Engineer: The target is a bacterial Clp R domain-containing protein, and the binder is a nanobody, numbered sequentially along the chain.
Target: MEQRVSLTPDARQAIEAGVQLCHRARLAIFTPEHLLAGALAVLGEGGAPGLPSPGTIEAALEMVHGTSDDPPADEVSFSPGARTVLDSLAVVLTRVGRDSLGARDLALGTIVSGEVTPMFFSALDTTKERLLAALAGGGPA
Starting nanobody: QVQLVESGGGLVQAEGSLRLSCLVSGDVLFQLYRGWYRQAPGKQREFVARISDGGRTAYADSVRGRFTISKDNSKKTLYLQMGSLQPEDTAVYYCRLNSQSEYWGQGTQVTVSS

Predicted structure:
Amino acid sequence: MEQRVSLTPDARQAIEAGVQLCHRARLAIFTPEHLLAGALAVLGEGGAPGLPSPGTIEAALEMVHGTSDDPPADEVSFSPGARTVLDSLAVVLTRVGRDSLGARDLALGTIVSGEVTPMFFSALDTTKERLLAALAGGGPA
Amino acid sequence: QVQLVESGGGLVQAEGSLRLSCLVSGDVLFQLYRGWYRQAPGKQREFVARISDGGRTAYADSVRGRFTISKDNSKKTLYLQMGSLQPEDTAVYYCRLNSQSEYWGQGTQVTVSS
């Protein structure tokens, strides 16, 4: 079965934010950490309890993936891990009858995928469990 | 099945203009970029321009100021407006879609005569 969901505007913004984080670091690979970072950045706009600040997100990416002094890449490409997360999420949401995929779906799906290195959660000064709780519509743990 | 079909290539005199189009058919859910690359005889394929899904553009230095990339999402079409064309712009121009997979068009010939 082909993907039947469509991206909401905030999901598109989340992916774009991750792409721009790659460009700012002069890196060419869009990883599961970039996918989660972009989604958290969008969901945290306007101040969301329990979600990391934009500065914390970018610093955490830098800690895990570094930066580069190389000339900027022409394009950024999805890593195998990021492709796995996106493909699995689209299939799951289609199976459960969803017709749209939002930034919250990206964040939740990326966290539960097991594709995000544990160091990234530590660098965000949080835990997988605390982020999941914040994204479930609850306040801070 | 995703397909990319270019059009608008041809022969043009120096200082002339062309507009290339690329129709994207099929379902593409997660797009990073759409773009144009070109390959002159005996040279490596080189980057020309890209546009991200959010509309941010970048250009190779050799074409900045002369070429404009744009997209029309409702028509699923990518454009390259090429102005002030020079013989050095002669190449096969390829449409590219960078998504979960990487897709290329068949290419369209642009020939700029002096």
Where does the nanobody sit?

Analyst: Across a patch of helices and loops. The target's Leu7, Ile15, Phe78, Leu86 and Leu101 form a greasy area that takes the nanobody's Phe30. Nearby, the target offers acids, Glu16, Asp74 and Glu75, and a basic residue, Arg12. Nanobody Arg56 pairs with Glu16, Arg96 with Glu75, and Asp53 with Arg12. Everything here, structures and binding changes alike, is computed: a structure prediction model scores each variant's interface, and no binding is measured.

Engineer: The first mutant has two replacements, arginine 56 to lysine in CDR2 and glutamate 102 to aspartate in CDR3. What happens?

Analyst: It is predicted to be harmful, so the working design stays as it is. Arg56 holds a salt bridge with the target's Glu16 and packs on Gln20; Lys56 keeps only the packing. Residue 102 has little contact either way, while the nanobody's Asn98 loses a hydrogen bond to Ser77. The lost charge pairing probably contributes.

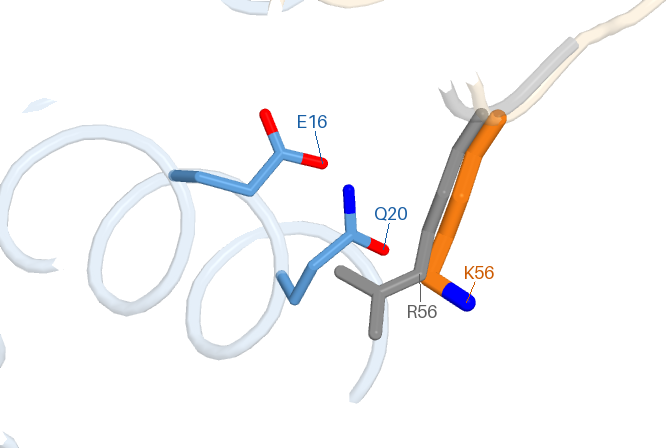
Arginine 56 to lysine beside the target's Glu16 and Gln20, with the old side chain gray, the new one orange and the target's residues blue. The close-ups each come from a single predicted structure, whose polar contacts are dashed; a bond that most other predictions lack is treated as absent in the text.

Engineer: Next, phenylalanine 30 to methionine in CDR1, with arginine 96 to asparagine in CDR3?

Analyst: Very harmful, by the prediction, and neither replacement is kept. Phe30 fills the greasy area and Arg96 pairs with the target's Glu75. The model gives no reliable placement for this mutant, so its new contacts can't be read. Removing a positive charge that faces an acid may be part of it, but the two changes can't be separated.

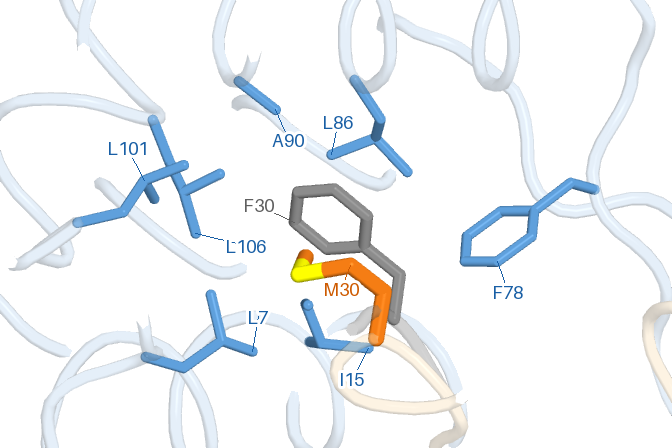
Phenylalanine 30 to methionine, laid onto the earlier design's pose, near the target's Leu7, Ile15, Phe78 and Leu86.

Engineer: And phenylalanine 30 to methionine again, this time with arginine 56 to serine?

Analyst: This mutant is predicted to be harmful too, and the working design is unchanged. Met30 still packs on the target's Leu7, Ile15, Phe78 and Leu86 but loses Leu101. Ser56 only grazes Glu16 and Gln20, where Arg56 has a salt bridge and packing. Short, uncharged serine can't replace that pairing, which likely hurts; methionine's share stays unclear.

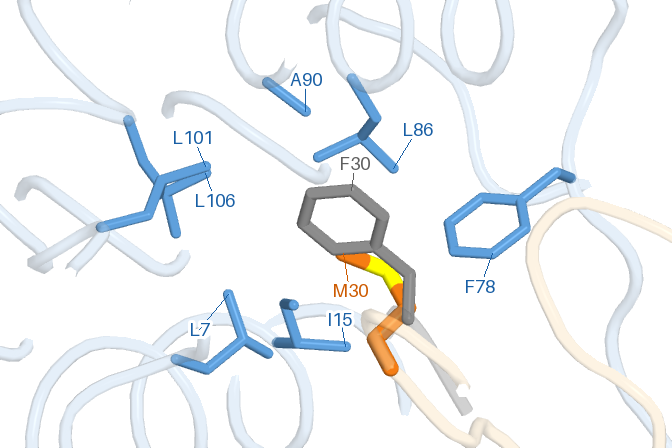
Phenylalanine 30 to methionine among the target's Leu7, Ile15, Phe78, Leu86 and Leu101.

Engineer: Two CDR1 replacements now: phenylalanine 30 to asparagine and leucine 32 to tyrosine.

Analyst: The prediction is very harmful, and both are dropped. In the working design, Phe30 sits in the greasy area and Leu32 packs on the target's Ser77 and Phe78. The mutant's placement is too uncertain to describe contacts. Polar asparagine is a poor match for greasy surroundings, a plausible but unisolated cause.

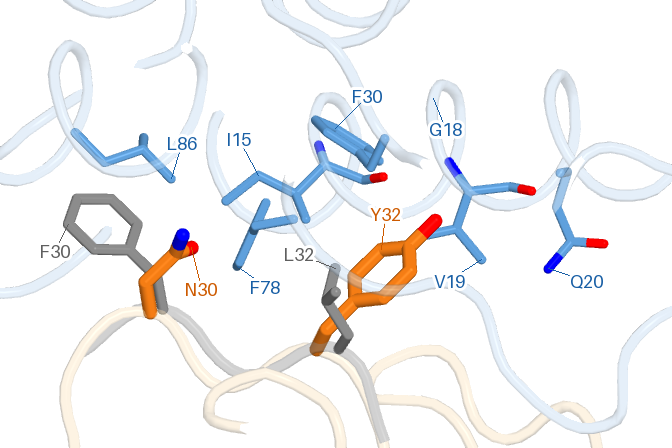
Leucine 32 to tyrosine and phenylalanine 30 to asparagine, laid onto the earlier design's pose, near the target's Ile15, Val19, Phe78 and Leu86.

Engineer: In CDR2, what about arginine 50 to leucine with serine 52 to tyrosine?

Analyst: Harmful, as predicted, so Arg50 and Ser52 remain. Arg50 hydrogen-bonds to the target's His23 and to the backbone of Asp74; Leu50 merely packs on Asp74 and Glu75. Tyr52 gives up Ser52's hydrogen bond to Glu16 but gains packing on Val19 and His23 and bonds to the backbone of Asp74 and Val76. Those gains don't rescue the mutant, perhaps because leucine brings no charge to an acidic spot.

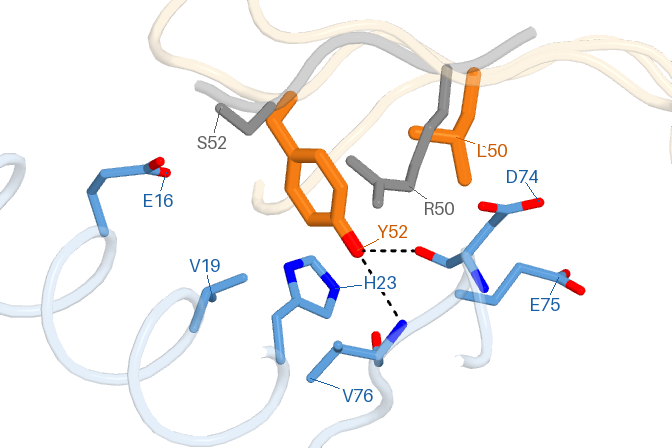
Serine 52 to tyrosine and arginine 50 to leucine around the target's Glu16, His23, Asp74 and Glu75.

Engineer: Staying in CDR2, consider aspartate 53 to isoleucine and alanine 58 to lysine.

Analyst: That pair is predicted to be helpful, and both replacements join the working design. Asp53's salt bridge with the target's Arg12 disappears, but Ile53 packs on Arg12 and Ile15. Ala58 has no steady contact, whereas Lys58 forms a salt bridge with Asp74. A new charge pair and more greasy contact plausibly outweigh the lost one, though the shares are unknown.

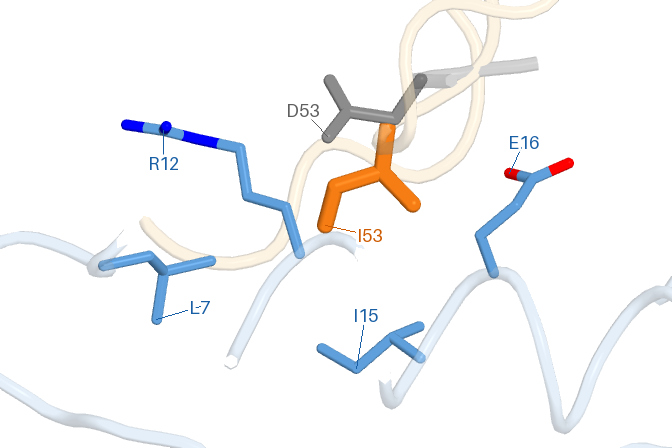
Aspartate 53 to isoleucine near the target's Leu7, Arg12, Ile15 and Glu16.

Engineer: Onto that, serine 52 to threonine and, in CDR3, glutamine 100 to phenylalanine?

Analyst: Again the mutant is predicted to be helpful, and both are carried forward. Thr52 keeps Ser52's hydrogen bond to the target's Glu16. Gln100 has one hydrogen bond to Asp87; Phe100 trades it for packing on Phe78, Arg83, Leu86 and Asp87. The broader contact of an aromatic ring is the likelier source of the gain, though threonine isn't tested alone.

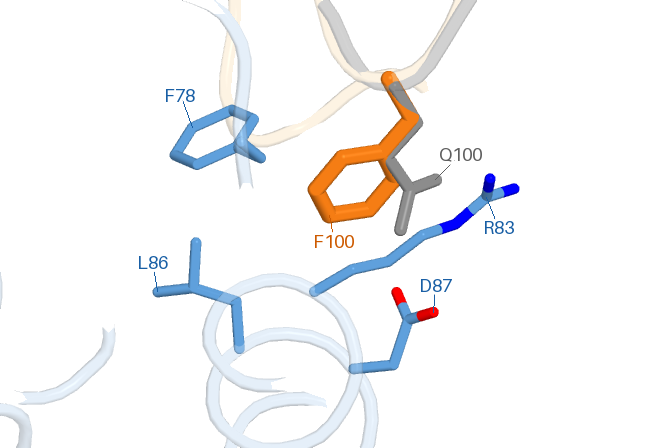
Glutamine 100 to phenylalanine against the target's Phe78, Arg83, Leu86 and Asp87.

Engineer: Then phenylalanine 30 to aspartate, together with phenylalanine 100 to tyrosine?

Analyst: Predicted harmful; both phenylalanines stay. Asp30 keeps only the packing on the target's Phe78, losing Leu7, Ile15, Leu86 and Leu101. Tyr100 retains Phe78 and Arg83 but drops Leu86 and Asp87. A charged side chain in a greasy area is the probable main fault.

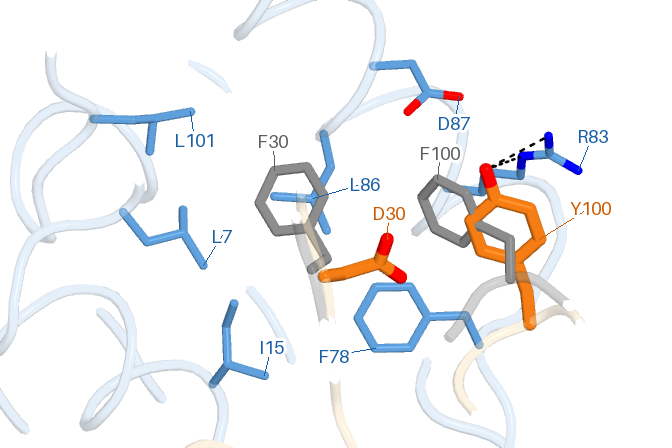
Phenylalanine 100 to tyrosine and phenylalanine 30 to aspartate near the target's Ile15, Phe78, Arg83 and Leu86.

Engineer: What do two tryptophans do, leucine 29 to tryptophan in CDR1 and serine 99 to tryptophan in CDR3?

Analyst: They are predicted to be very harmful together, and neither is adopted. Leu29 packs on the target's Val5, Ser6 and Leu7; Trp29 keeps Val5 and reaches Ala90. Ser99 hardly meets the target, yet Trp99 packs on Ile15, Val19, Val76, Phe78 and the target's own Phe30. Meanwhile the nanobody's Phe30 loses Ile15 and Phe78. Perhaps the bulky rings displace good contacts, since the new ones alone would suggest a gain.

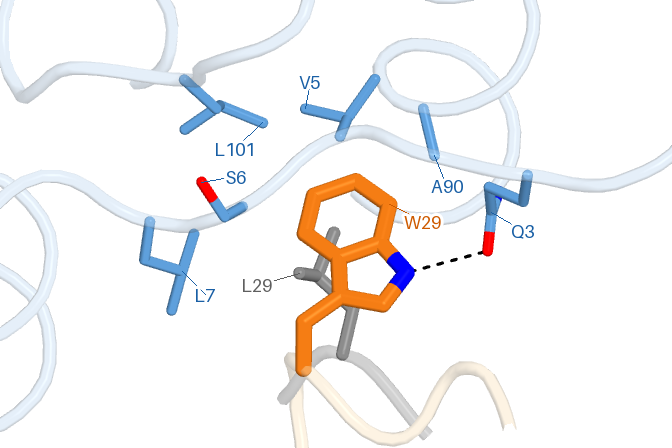
Leucine 29 to tryptophan near the target's Val5, Ser6, Leu7 and Ala90.

Engineer: Two leucines in CDR3, then: asparagine 98 to leucine and phenylalanine 100 to leucine.

Analyst: This one is predicted to be harmful, leaving the working design alone. Asn98 hydrogen-bonds to the target's Glu75, while Leu98 just skims Glu75 and Val76. Leu100 still packs on Phe78, Arg83 and Leu86 but misses Asp87. Leucine can't answer an acid with a polar contact, which may explain some of the loss.

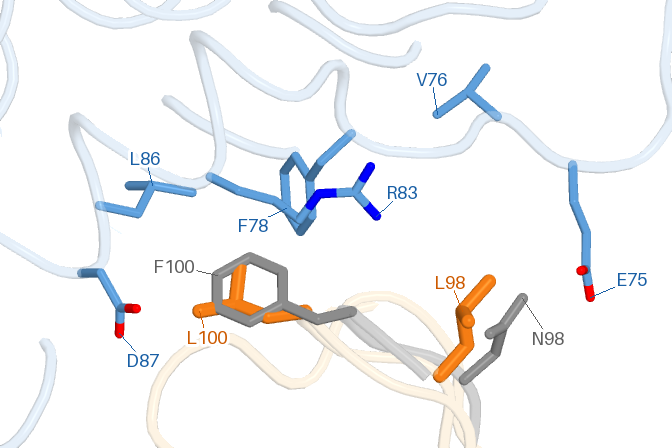
Phenylalanine 100 to leucine and asparagine 98 to leucine near the target's Glu75, Val76, Phe78 and Leu86.

Engineer: Back in CDR1, how about phenylalanine 30 to tyrosine with tyrosine 33 to methionine?

Analyst: Very harmful in the prediction, so neither goes forward. Tyr30 keeps most of the packing and adds a hydrogen bond to the backbone of the target's Leu86, but loses Ile15. Met33 still packs on Glu75 without Tyr33's hydrogen bond to the backbone of Val76. Arg50 also loses its salt bridge with Glu75. Methionine's lack of a hydroxyl may matter, but the size of the drop isn't fully explained.

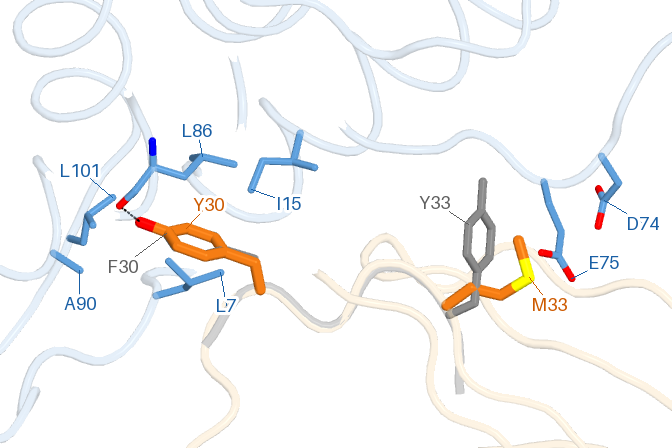
Phenylalanine 30 to tyrosine and tyrosine 33 to methionine near the target's Leu7, Ile15, Glu75 and Leu86.

Engineer: The same two positions, with phenylalanine 30 to tryptophan and tyrosine 33 to phenylalanine?

Analyst: Once more the mutant is predicted to be very harmful and is set aside. Trp30 keeps every target contact of Phe30 and adds Leu106. Phe33 packs on Glu75 and Val76 but lacks the hydrogen bond to Val76's backbone, and Arg50's salt bridge with Glu75 is gone again. Lost polar contacts may contribute; the contact list doesn't account for so large a fall.

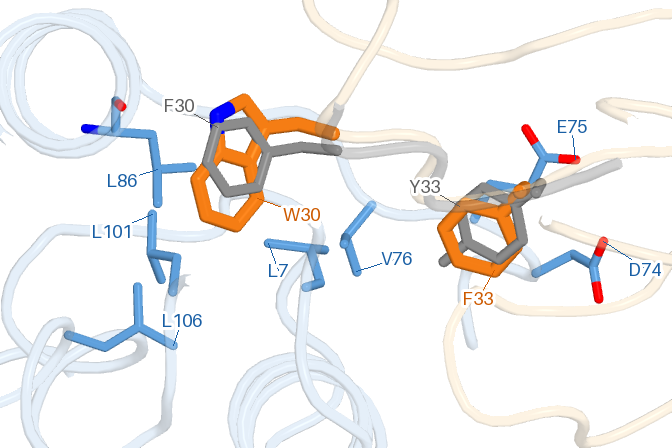
Phenylalanine 30 to tryptophan and tyrosine 33 to phenylalanine near the target's Leu7, Glu75, Val76 and Leu106.

Engineer: What about glutamine 31 to alanine in CDR1 and asparagine 98 to lysine in CDR3?

Analyst: Helpful, according to the prediction, and both enter the working design. Neither Gln31 nor Ala31 touches the target steadily. Asn98's single hydrogen bond to the target's Glu75 becomes, with Lys98, a salt bridge to Glu75 plus hydrogen bonds to Ser77 and the backbone of Val76. The benefit probably comes from lysine's positive charge facing an acid.

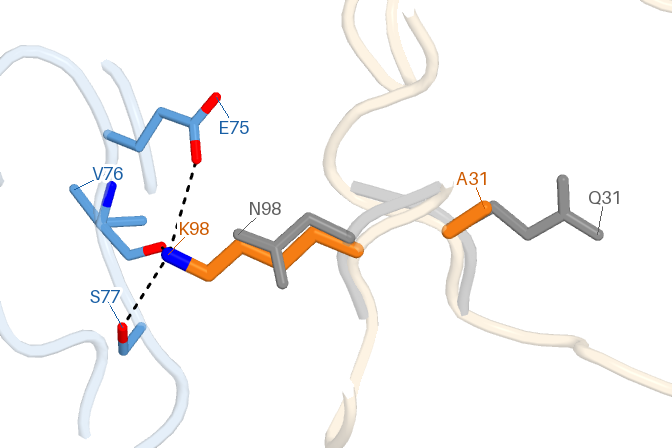
Asparagine 98 to lysine and glutamine 31 to alanine near the target's Glu75, Val76 and Ser77.

Engineer: Now aspartate 27 to tyrosine in CDR1, alongside isoleucine 53 to glutamate in CDR2?

Analyst: The mutant is predicted to be very harmful, and Asp27 and Ile53 stay. Asp27 packs on the target's Gln3 and hydrogen-bonds to its backbone; Tyr27 packs on Gln3 and Arg4 and bonds to Val5's backbone instead. Glu53 gains a salt bridge with Arg12 but loses packing on Ile15 and Glu16. Placing a negative charge near Glu16 may be costly, though tyrosine's effect isn't isolated.

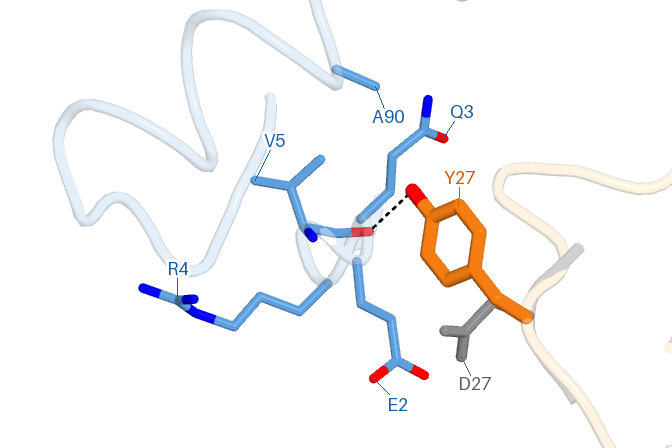
Aspartate 27 to tyrosine near the target's Glu2, Gln3, Arg4 and Val5.

Engineer: Leucine 29 to asparagine, then, with arginine 96 to proline?

Analyst: Harmful, the model predicts, and both are rejected. Asn29 only brushes the target's Arg4, Val5 and Leu7, where Leu29 packs on Val5, Ser6 and Leu7. Pro96 has no steady contact, so Arg96's salt bridge with Glu75 is lost. Less greasy contact and a missing charge pair both fit the result.

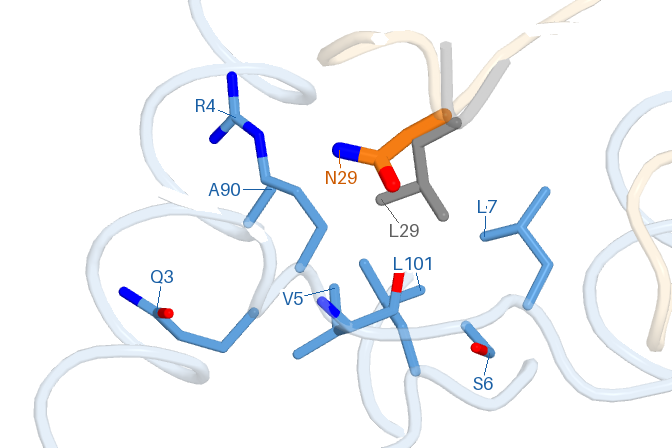
Leucine 29 to asparagine near the target's Arg4, Val5, Ser6 and Leu7.

Engineer: Does leucine 32 to methionine, paired with arginine 50 to glutamate, change the picture?

Analyst: It is predicted to be harmful, and the working design holds. Met32 actually gains packing, touching the target's Val19, Phe30 and Val76 as well as Phe78. But Arg50 has salt bridges with Asp74 and Glu75, and Glu50 puts a like charge near Glu75. Lys58 also loses its salt bridge with Asp74. Repulsion between acids is the likely problem.

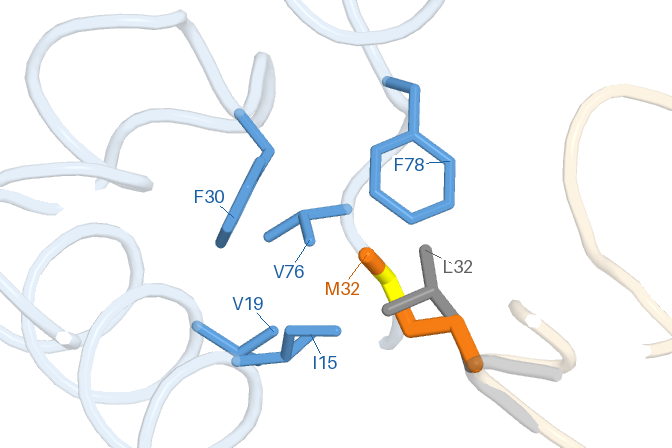
Leucine 32 to methionine near the target's Val19, Phe30, Val76 and Phe78.

Engineer: Consider two isoleucines, phenylalanine 30 to isoleucine and glycine 54 to isoleucine in CDR2.

Analyst: Also harmful by prediction, so neither is kept. Ile30 packs on the target's Leu7, Ile15, Phe78 and Leu86 but not Leu101. Gly54's backbone hydrogen bond to Glu16 gives way to packing by Ile54 on Arg12 and Glu16. Isoleucine's smaller greasy surface at position 30 may contribute, but the pair leaves the cause open.

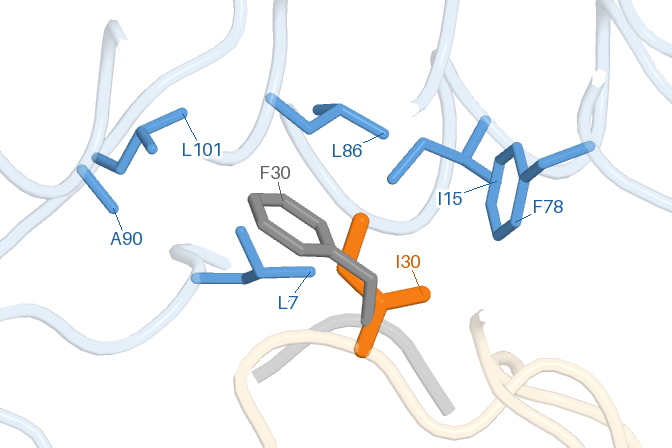
Phenylalanine 30 to isoleucine near the target's Leu7, Ile15, Phe78 and Leu101.

Engineer: And leucine 32 to tyrosine with arginine 50 to asparagine?

Analyst: The predicted effect is very harmful, and both are refused. Tyr32 packs on the target's Val76 and Phe78 and hydrogen-bonds to Val76's backbone, more than Leu32 manages. Asn50, however, has no steady contact, so the salt bridges with Asp74 and Glu75 vanish. Losing that positive charge probably outweighs tyrosine's gains.

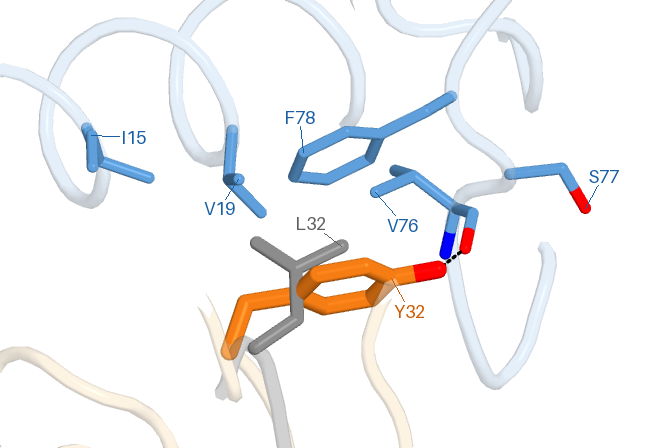
Leucine 32 to tyrosine near the target's Val19, Val76, Ser77 and Phe78.

Engineer: That was the last mutant. Which design is best overall?

Analyst: The one carrying threonine 52, isoleucine 53, lysine 58, alanine 31, lysine 98 and phenylalanine 100. Together they are predicted to be strongly helpful relative to the start.
Final nanobody: QVQLVESGGGLVQAEGSLRLSCLVSGDVLFALYRGWYRQAPGKQREFVARITIGGRTKYADSVRGRFTISKDNSKKTLYLQMGSLQPEDTAVYYCRLKSFSEYWGQGTQVTVSS

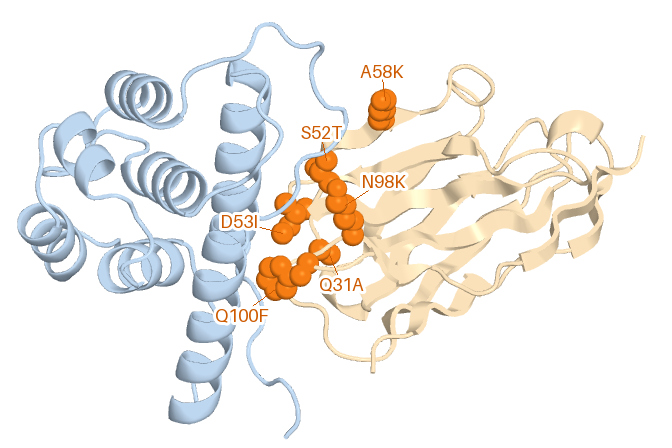
The whole final complex, target pale blue and nanobody pale orange, with the side chains that differ from the start as orange spheres.

Engineer: So what does this target want from a binder?

Analyst: The predictions favor a greasy center ringed by positive charge. Keep phenylalanine at nanobody position 30, against the target's Leu7, Ile15, Phe78, Leu86 and Leu101; every substitute tried there sits in a losing pair, though none is tested alone. Phenylalanine at 100 extends that contact, and leucine at 29 covers Val5 to Leu7.

For the target's acids, the predictions favor arginine at 50 and 96, and lysine at 58 and 98, facing Asp74 and Glu75, with arginine at 56 for Glu16. Avoid neutral or acidic side chains at 50. Isoleucine suits 53, beside Arg12 and Ile15, better than glutamate appears to, with the doubt that both came in pairs.

Keep tyrosine at 33 for its hydrogen bond to Val76's backbone, and leucine at 32, though the evidence there is tangled with changes at 30 and 50. Finally, don't simply count contacts: the paired tryptophans at 29 and 99 add several and still fare very badly in the prediction.